# Mutating a nanobody against a Kocuria GTP-binding protein

Target, a GTP-binding protein from Kocuria (possibly one domain of it): MDPAALAELLEDPPASVHRIKAIVDVAAGRGIRRFVAHSVAGYVSVDRVSRPSDEPARSRVVAIGLECDDAALRRRLDALVRPDGAPAATARELRRLTRFL

Starting nanobody, numbered sequentially along its chain: DVQLVESGGGLVNPGGSLRLSCAASGRTFSRSAMGWFRQAPGKEREFVVAIDSDGDTEDAVSLEGRFTISRDNAKNTVYLQINSLRPEDTAVYYCASLLSLDISGGRIYPTDSYWGQGTLVTVSS

The two are predicted to dock like this:
């Protein structure tokens, strides 16, 4: 999952979106870090949570809104995906997300 | 295409309980994030509760935990248990699939947003 793209979505969600809930695994350094993130009415919270070492990496992002059929929102969610084999997030990219900790 | 059909609405007394069902047809229900919304007369539709594909839930804080969502992937069904019903809970209740992205095991599972027709819950005053 792209931490900088996620931070951008959380900070500036489309007007149709009331809430965003995410649990994301981010490759950073030599490991995978798990974050839980919320955006509610423009307020962003991020927490780092423990990740069992025997769990495969996974990510989920859910958008909750009253008129959530927006094709633009689908495009923004799809842009969060990094290809398999993409390099680990840089410290700068990761900081876009972790600055909310 | 996904079709969502709510059922279980009706007239109930204050303090009672009601269980709503939402039957889903279509692909990949087990990967979908699902939610319940409601619209009371004269008010805007509001979020009630959601459940993701792993069963993790989120509810609207103002509802005081009286609303519990669950899912049965074998039956492609989502449930809403409503307890301690109050007259202000009178509304049309909508099931919805939520716009989402799930990445697991290197596979990408997008879910588009769909809405059911709604089921009416009336709590007598």
């Amino acid at each position: 999952m792209d931490p900088a793209a996620l931070a951008e979505l959380l900070e500036d969600p489309p007007a149709s979106v009331h809430r965003i809930k995410a649990i994301v695994d981010v490759a950073a350094g030599r490991g995978i870090r798990r974050f839980v993130a919320h955006s509610v009415a423009g307020y962003v919270s991020v927490d780092r949570v423990s990740r069992p070492s025997d769990e495969p990496a996974r990510s989920r992002v859910v958008a909750i809104g009253l008129e959530c059929d927006d094709a633009a929102l689908r495009r923004r969610l799809d842009a969060l995906v990094r290809p398999d084999g993409a390099p680990a997030a840089t410290a700068r990219e990761l900081r876009r997300l972790t600055r909310f900790l | 295409d996904v079709q969502l059909v709510e059922s279980g609405g009706g007239l109930v007394n204050p303090g009672g309980s009601l269980r709503l069902s939402c039957a889903a047809s279509g692909r990949t229900f087990s990967r979908s994030a699902m939610g319940w919304f409601r619209q009371a007369p004269g008010k805007e539709r509001e979020f009630v509760v959601a459940i993701d594909s792993d069963g993790d839930t989120e509810d609207a804080v103002s509802l005081e935990g009286r609303f519990t969502i669950s899912r049965d992937n074998a039956k492609n069904t989502v449930y809403l248990q409503i307890n301690s019903l109050r007259p202000e809970d009178t509304a049309v209740y909508y099931c919805a699939s939520l716009l989402s992205l799930d990445i697991s095991g290197g596979r990408i599972y997008p879910t588009d947003s769909y809405w059911g027709q709604g089921t009416l819950v009336t709590v007598s005053s």

Every structure and binding effect described here is a computational prediction, not a measurement.

## T57L

T57L, in CDR2, is predicted to improve binding. Threonine only grazes target K21, whereas leucine makes a backbone hydrogen bond to it, and binder E58 gains a hydrogen bond to target H38. Leucine may help by positioning the main chain. This variant becomes the working design.

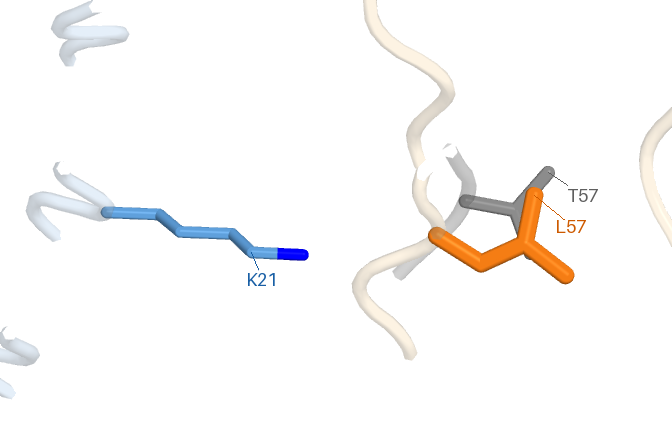
T57L beside target K21, with the old side chain gray, the new one orange and the target blue. Dashes in these pictures mark polar contacts in a single prediction; the text follows the consensus of the predictions, so the two can differ.

## S53N and P110H

With S53N in CDR2 and P110H in CDR3, predicted binding is greatly reduced. Beforehand, S53 hydrogen-bonds to target R58 and P110 brushes target R74. The variant has no reliable modelled placement, so its contacts cannot explain the loss.

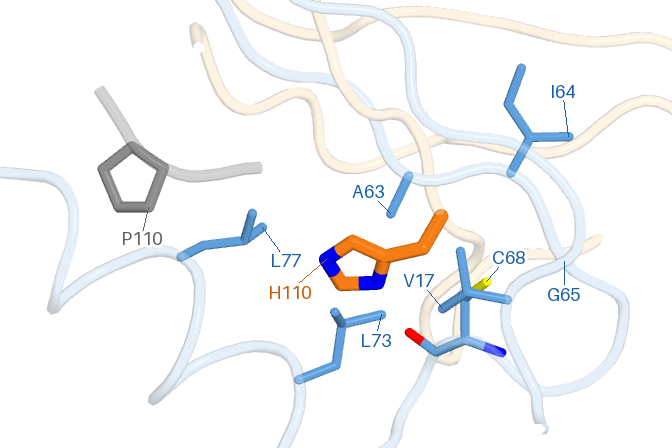
P110H overlaid on the earlier pose, with target residues including I64, L73 and L77.

## L101N and T111E

The CDR3 pair L101N and T111E is predicted to impair binding severely. L101 pairs its backbone with target V61 and rests against target L77, while T111 makes a backbone hydrogen bond to target R74. No dependable pose emerges afterward. Losing a hydrophobic contact may matter, but either mutation could be responsible.

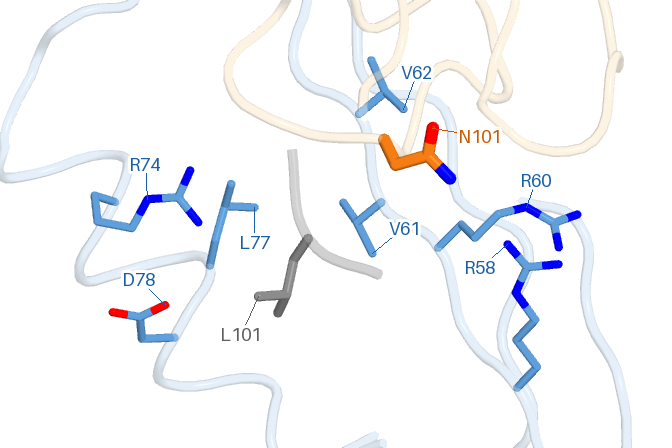
L101N overlaid on the earlier pose, near target V61, R74 and L77.

## D56F and L98Y

Predicted binding is reduced by D56F with L98Y. In CDR2, D56 contacts target I23 and forms a salt bridge with target R60; uncharged phenylalanine merely skims target K21. In CDR3, tyrosine lies against target I64 instead of V62, and binder F37 loses its own contact with I64. New salt bridges elsewhere apparently do not compensate.

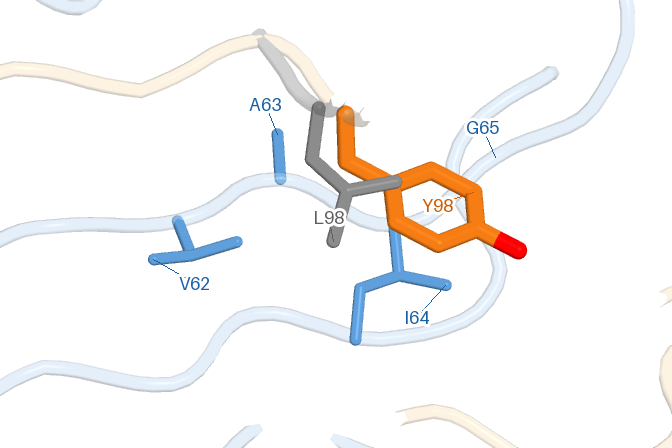
L98Y beside target V62 through G65.

## D59W and S104L

D59W with S104L leaves predicted binding essentially unchanged. CDR2 position 59 trades a backbone hydrogen bond to target R19 for packing against target K21, V62 and I64, while CDR3 position 104 adds contact with target P56. However, binder L57 loses its hydrogen bond and binder E58 its salt bridge, plausibly cancelling the gains. Neither mutation is kept.

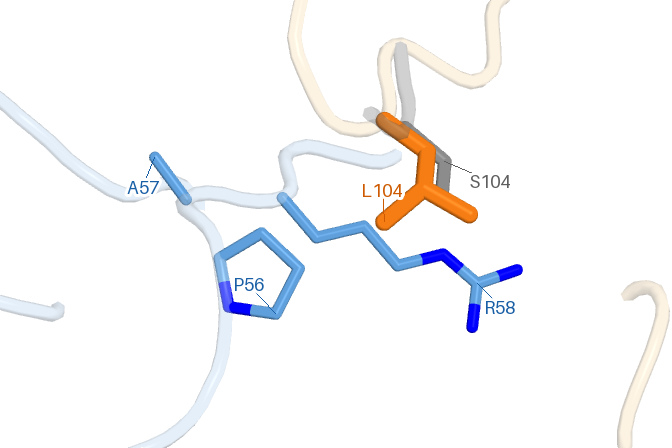
S104L with target P56, A57 and R58.

## L101F

L101F sharply reduces predicted binding. Leucine sits between target V61, on a strand, and L77, on a helix; with phenylalanine, the nanobody cannot be placed with confidence. The ring may be too bulky for that space.

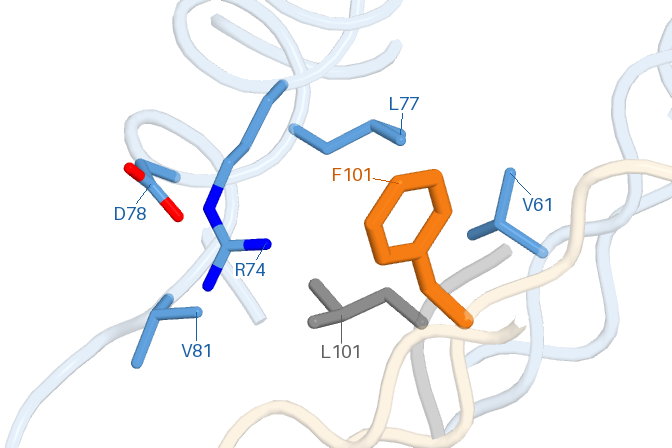
L101F among target V61, R74, L77, D78 and V81.

## L98W and D112Q

Together, L98W and D112Q in CDR3 are predicted to impair binding. Tryptophan leaves target V62 for A63, I64 and the G65 backbone, while neutral glutamine gives up the salt bridge to target R74. The pose shifts, and binder A33 also loses target V62. Added bulk, lost charge or both could be the cause.

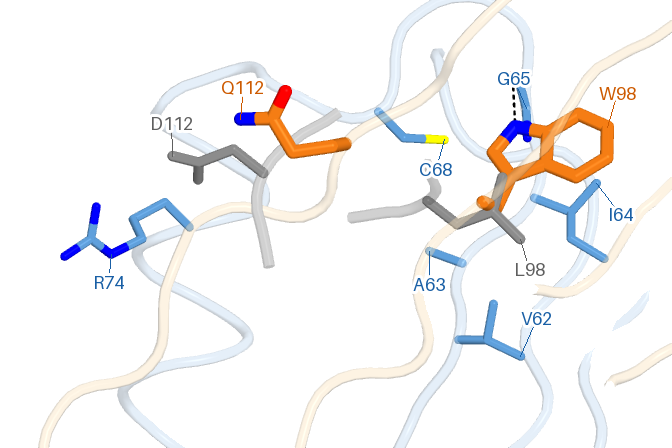
L98W and D112Q with target V62 through G65, C68 and R74.

## S53N and L57I

Combining S53N with L57I reduces predicted binding. The hydrogen bond from position 53 moves from target R58 to R60, and isoleucine loses the backbone bond to target K21. Nearby salt bridges also rearrange, so even these modest CDR2 changes seem to disturb a wider network.

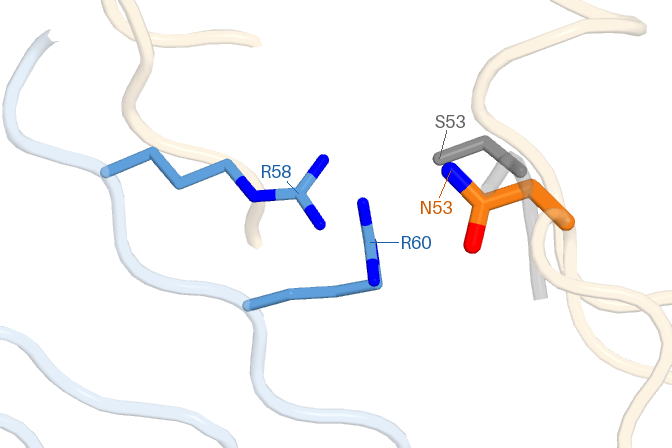
S53N with target R58 and R60.

## L57V and D102S

Predicted binding is reduced with L57V and D102S. Valine fails to hold the backbone bond to target K21. In CDR3, D102 forms a salt bridge with target R58 and leans on R60, whereas the small, neutral serine hardly reaches the target. Either loss could contribute.

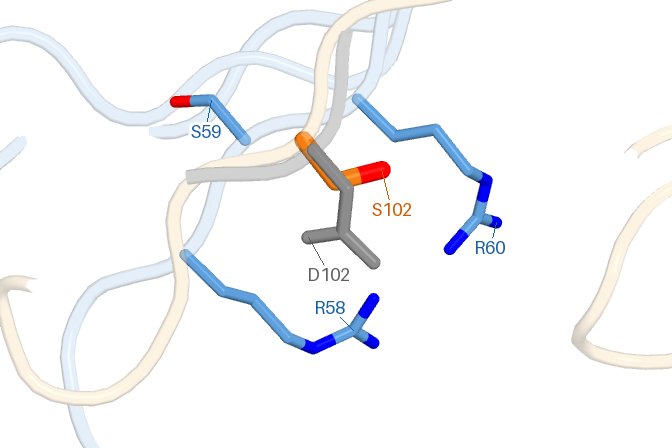
D102S beside target R58, S59 and R60.

## L57D

L57D is predicted to impair binding. Although aspartate could in principle pair with a lysine, it scarcely meets target K21. The backbone bond disappears, as does the bond from binder E58 to target H38, undoing both gains seen with leucine.

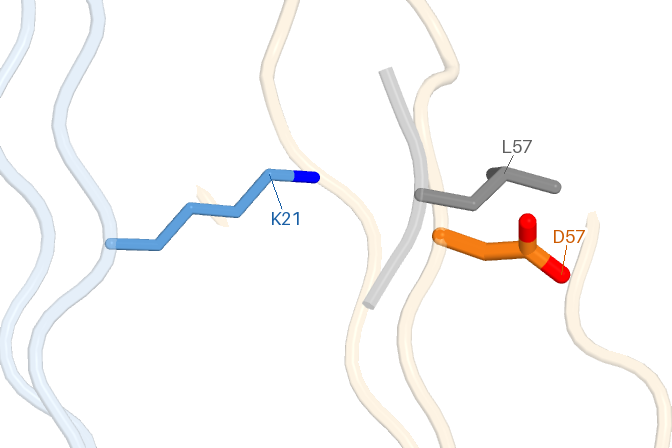
L57D near target K21.

## D52E

Lengthening a CDR2 acid with D52E reduces predicted binding. Its salt bridge switches from target R60 to K21, while binder S53 loses its bond to target R58 and binder D54 its bridge to target R60. The charge is the same, so reach is the likely problem.

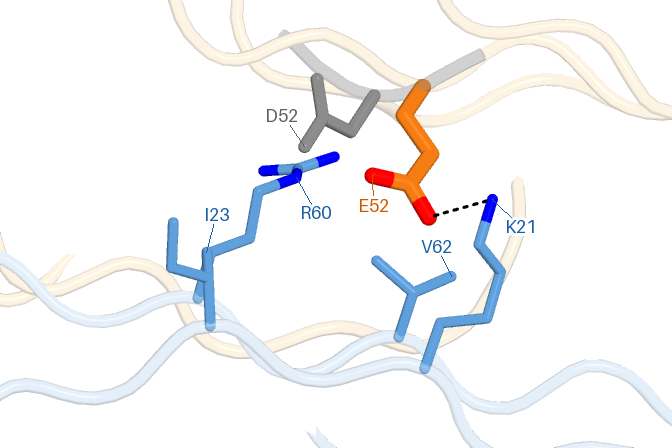
D52E among target K21, I23, R60 and V62.

## S53R

For S53R, predicted binding is reduced. Serine's hydrogen bond to target R58 gives way to a glancing contact with R60, and binder D102 loses its bridge to target R58. A long, positive side chain probably fits poorly beside two target arginines.

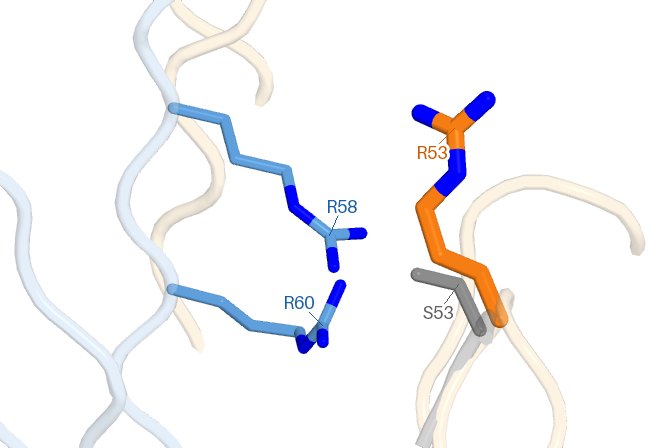
S53R near target R58 and R60.

## I103L

Predicted binding is about the same after I103L in CDR3. Both residues pair their backbone with target S59 and touch target V81, suggesting that either hydrophobic shape serves. The working design still carries only T57L.

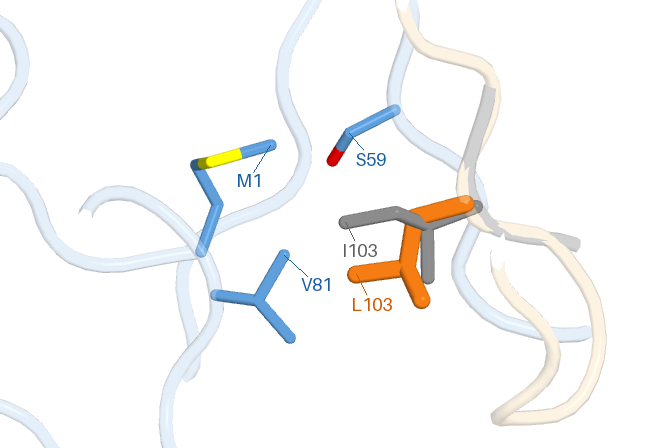
I103L with target M1, S59 and V81.

## E58I and L99P

With E58I and L99P, predicted binding is improved. CDR2 position 58 exchanges a salt bridge to target R19 and a hydrogen bond to H38 for packing against target K21, V62 and I64. In CDR3, proline loses leucine's contacts with target R74 and L77 but retains C68, L73 and the backbone bond to A63.

Isoleucine may cover the hydrophobic strand better, and proline may stiffen the loop, but neither is tested alone. Both join the working design.

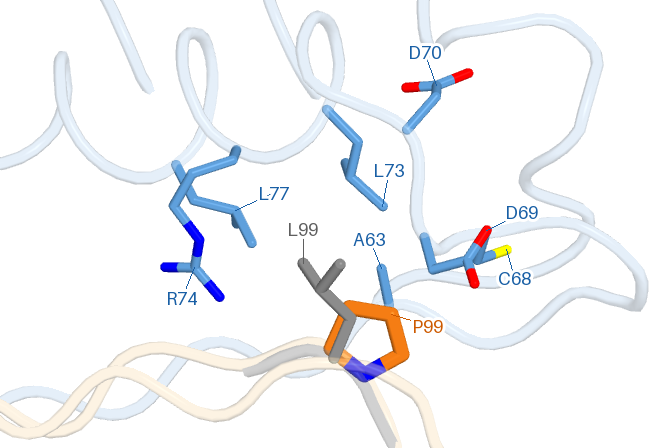
L99P with target residues including A63, C68, L73 and L77.

## L101F again

In this new background, L101F is predicted to impair binding, though less severely than before. The backbone bond to target V61 survives, and the ring reaches target L73 as well as L77. Yet binder P99 loses target L73 and binder S100 loses target V62, suggesting that the ring displaces its neighbours.

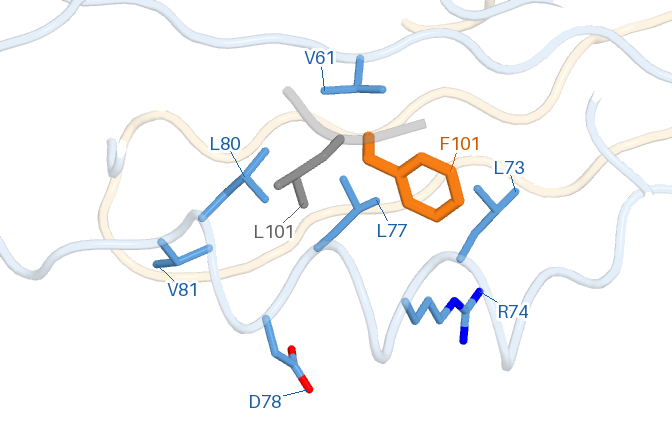
L101F with target residues including V61, L73 and L77.

## P99G

P99G greatly reduces predicted binding. The nanobody adopts a different pose, with glycine bonding to the backbone of target G65 instead of A63 and no packing against target C68 or L73. Leucine and proline both hold the original pairing, so glycine's flexibility or missing side chain probably lets it slip.

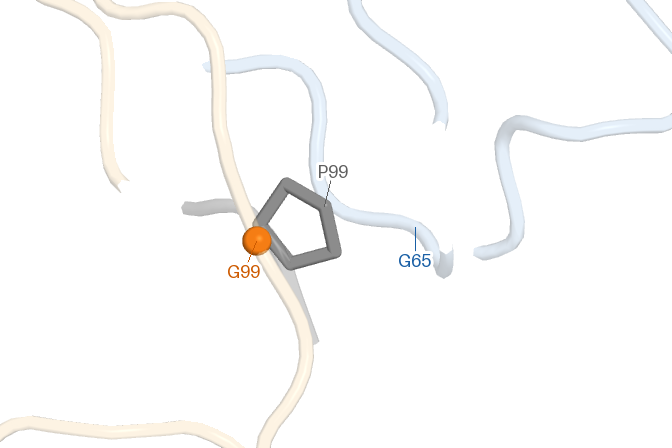
P99G near target G65, with the old binder overlaid on the new pose.

## D102E

D102E is predicted to improve binding and enters the working design. Like aspartate, glutamate forms a salt bridge with target R58 and lies against R60. Its extra length may ease the geometry, but the contacts alone do not explain the gain.

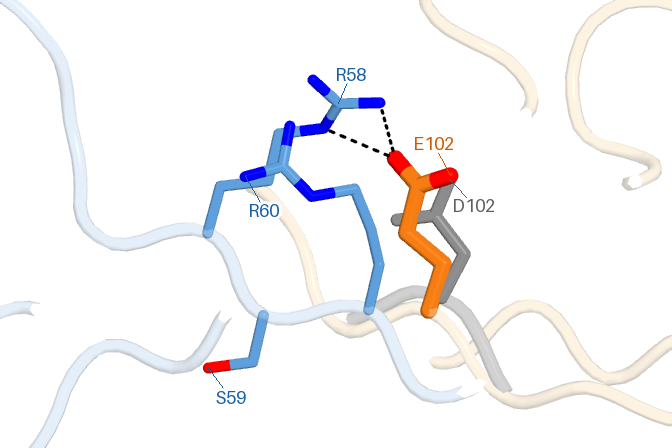
D102E beside target R58, S59 and R60.

## T57L, E58I, L99P and D102E together

The best design carries these four mutations. Its predicted binding is greatly improved over the starting nanobody, and its interface is modelled with confidence.

Final sequence: DVQLVESGGGLVNPGGSLRLSCAASGRTFSRSAMGWFRQAPGKEREFVVAIDSDGDLIDAVSLEGRFTISRDNAKNTVYLQINSLRPEDTAVYYCASLPSLEISGGRIYPTDSYWGQGTLVTVSS

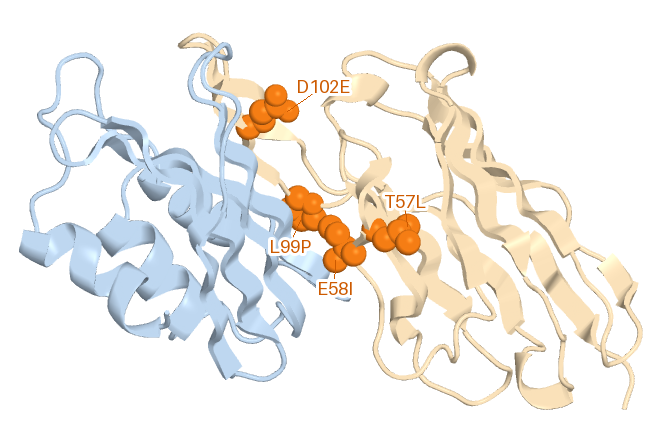
The final complex, with the target pale blue, the binder pale orange and the mutated side chains as orange spheres.

## What this target wants from a binder

The predictions favor a CDR3 that runs along a target strand, with binder positions 99, 101 and 103 making backbone bonds to target A63, V61 and S59. Proline at 99, leucine at 101 and isoleucine or leucine at 103 add hydrophobic contacts with target L73, L77 and V81. Binder A33, F37, F47, I58 and L98 cover the nonpolar stretch of target V62, I64 and L66, and leucine is the preferred residue among those tried at 57.

Around the target's arginines, the models favor acids and small polar groups. Binder S53, D54 and E102 engage target R58, the two acids also meet R60, and binder D112 pairs with target R74. Length matters alongside charge: aspartate is preferred at 52, but glutamate at 102.

The predictions argue against glycine at binder position 99, phenylalanine at 101, arginine at 53 and aspartate at 57. Large aromatics at 98, asparagine at 53 or 101, and removal of the acids at 56, 102 or 112 also look unfavorable, although that evidence comes only from paired mutations.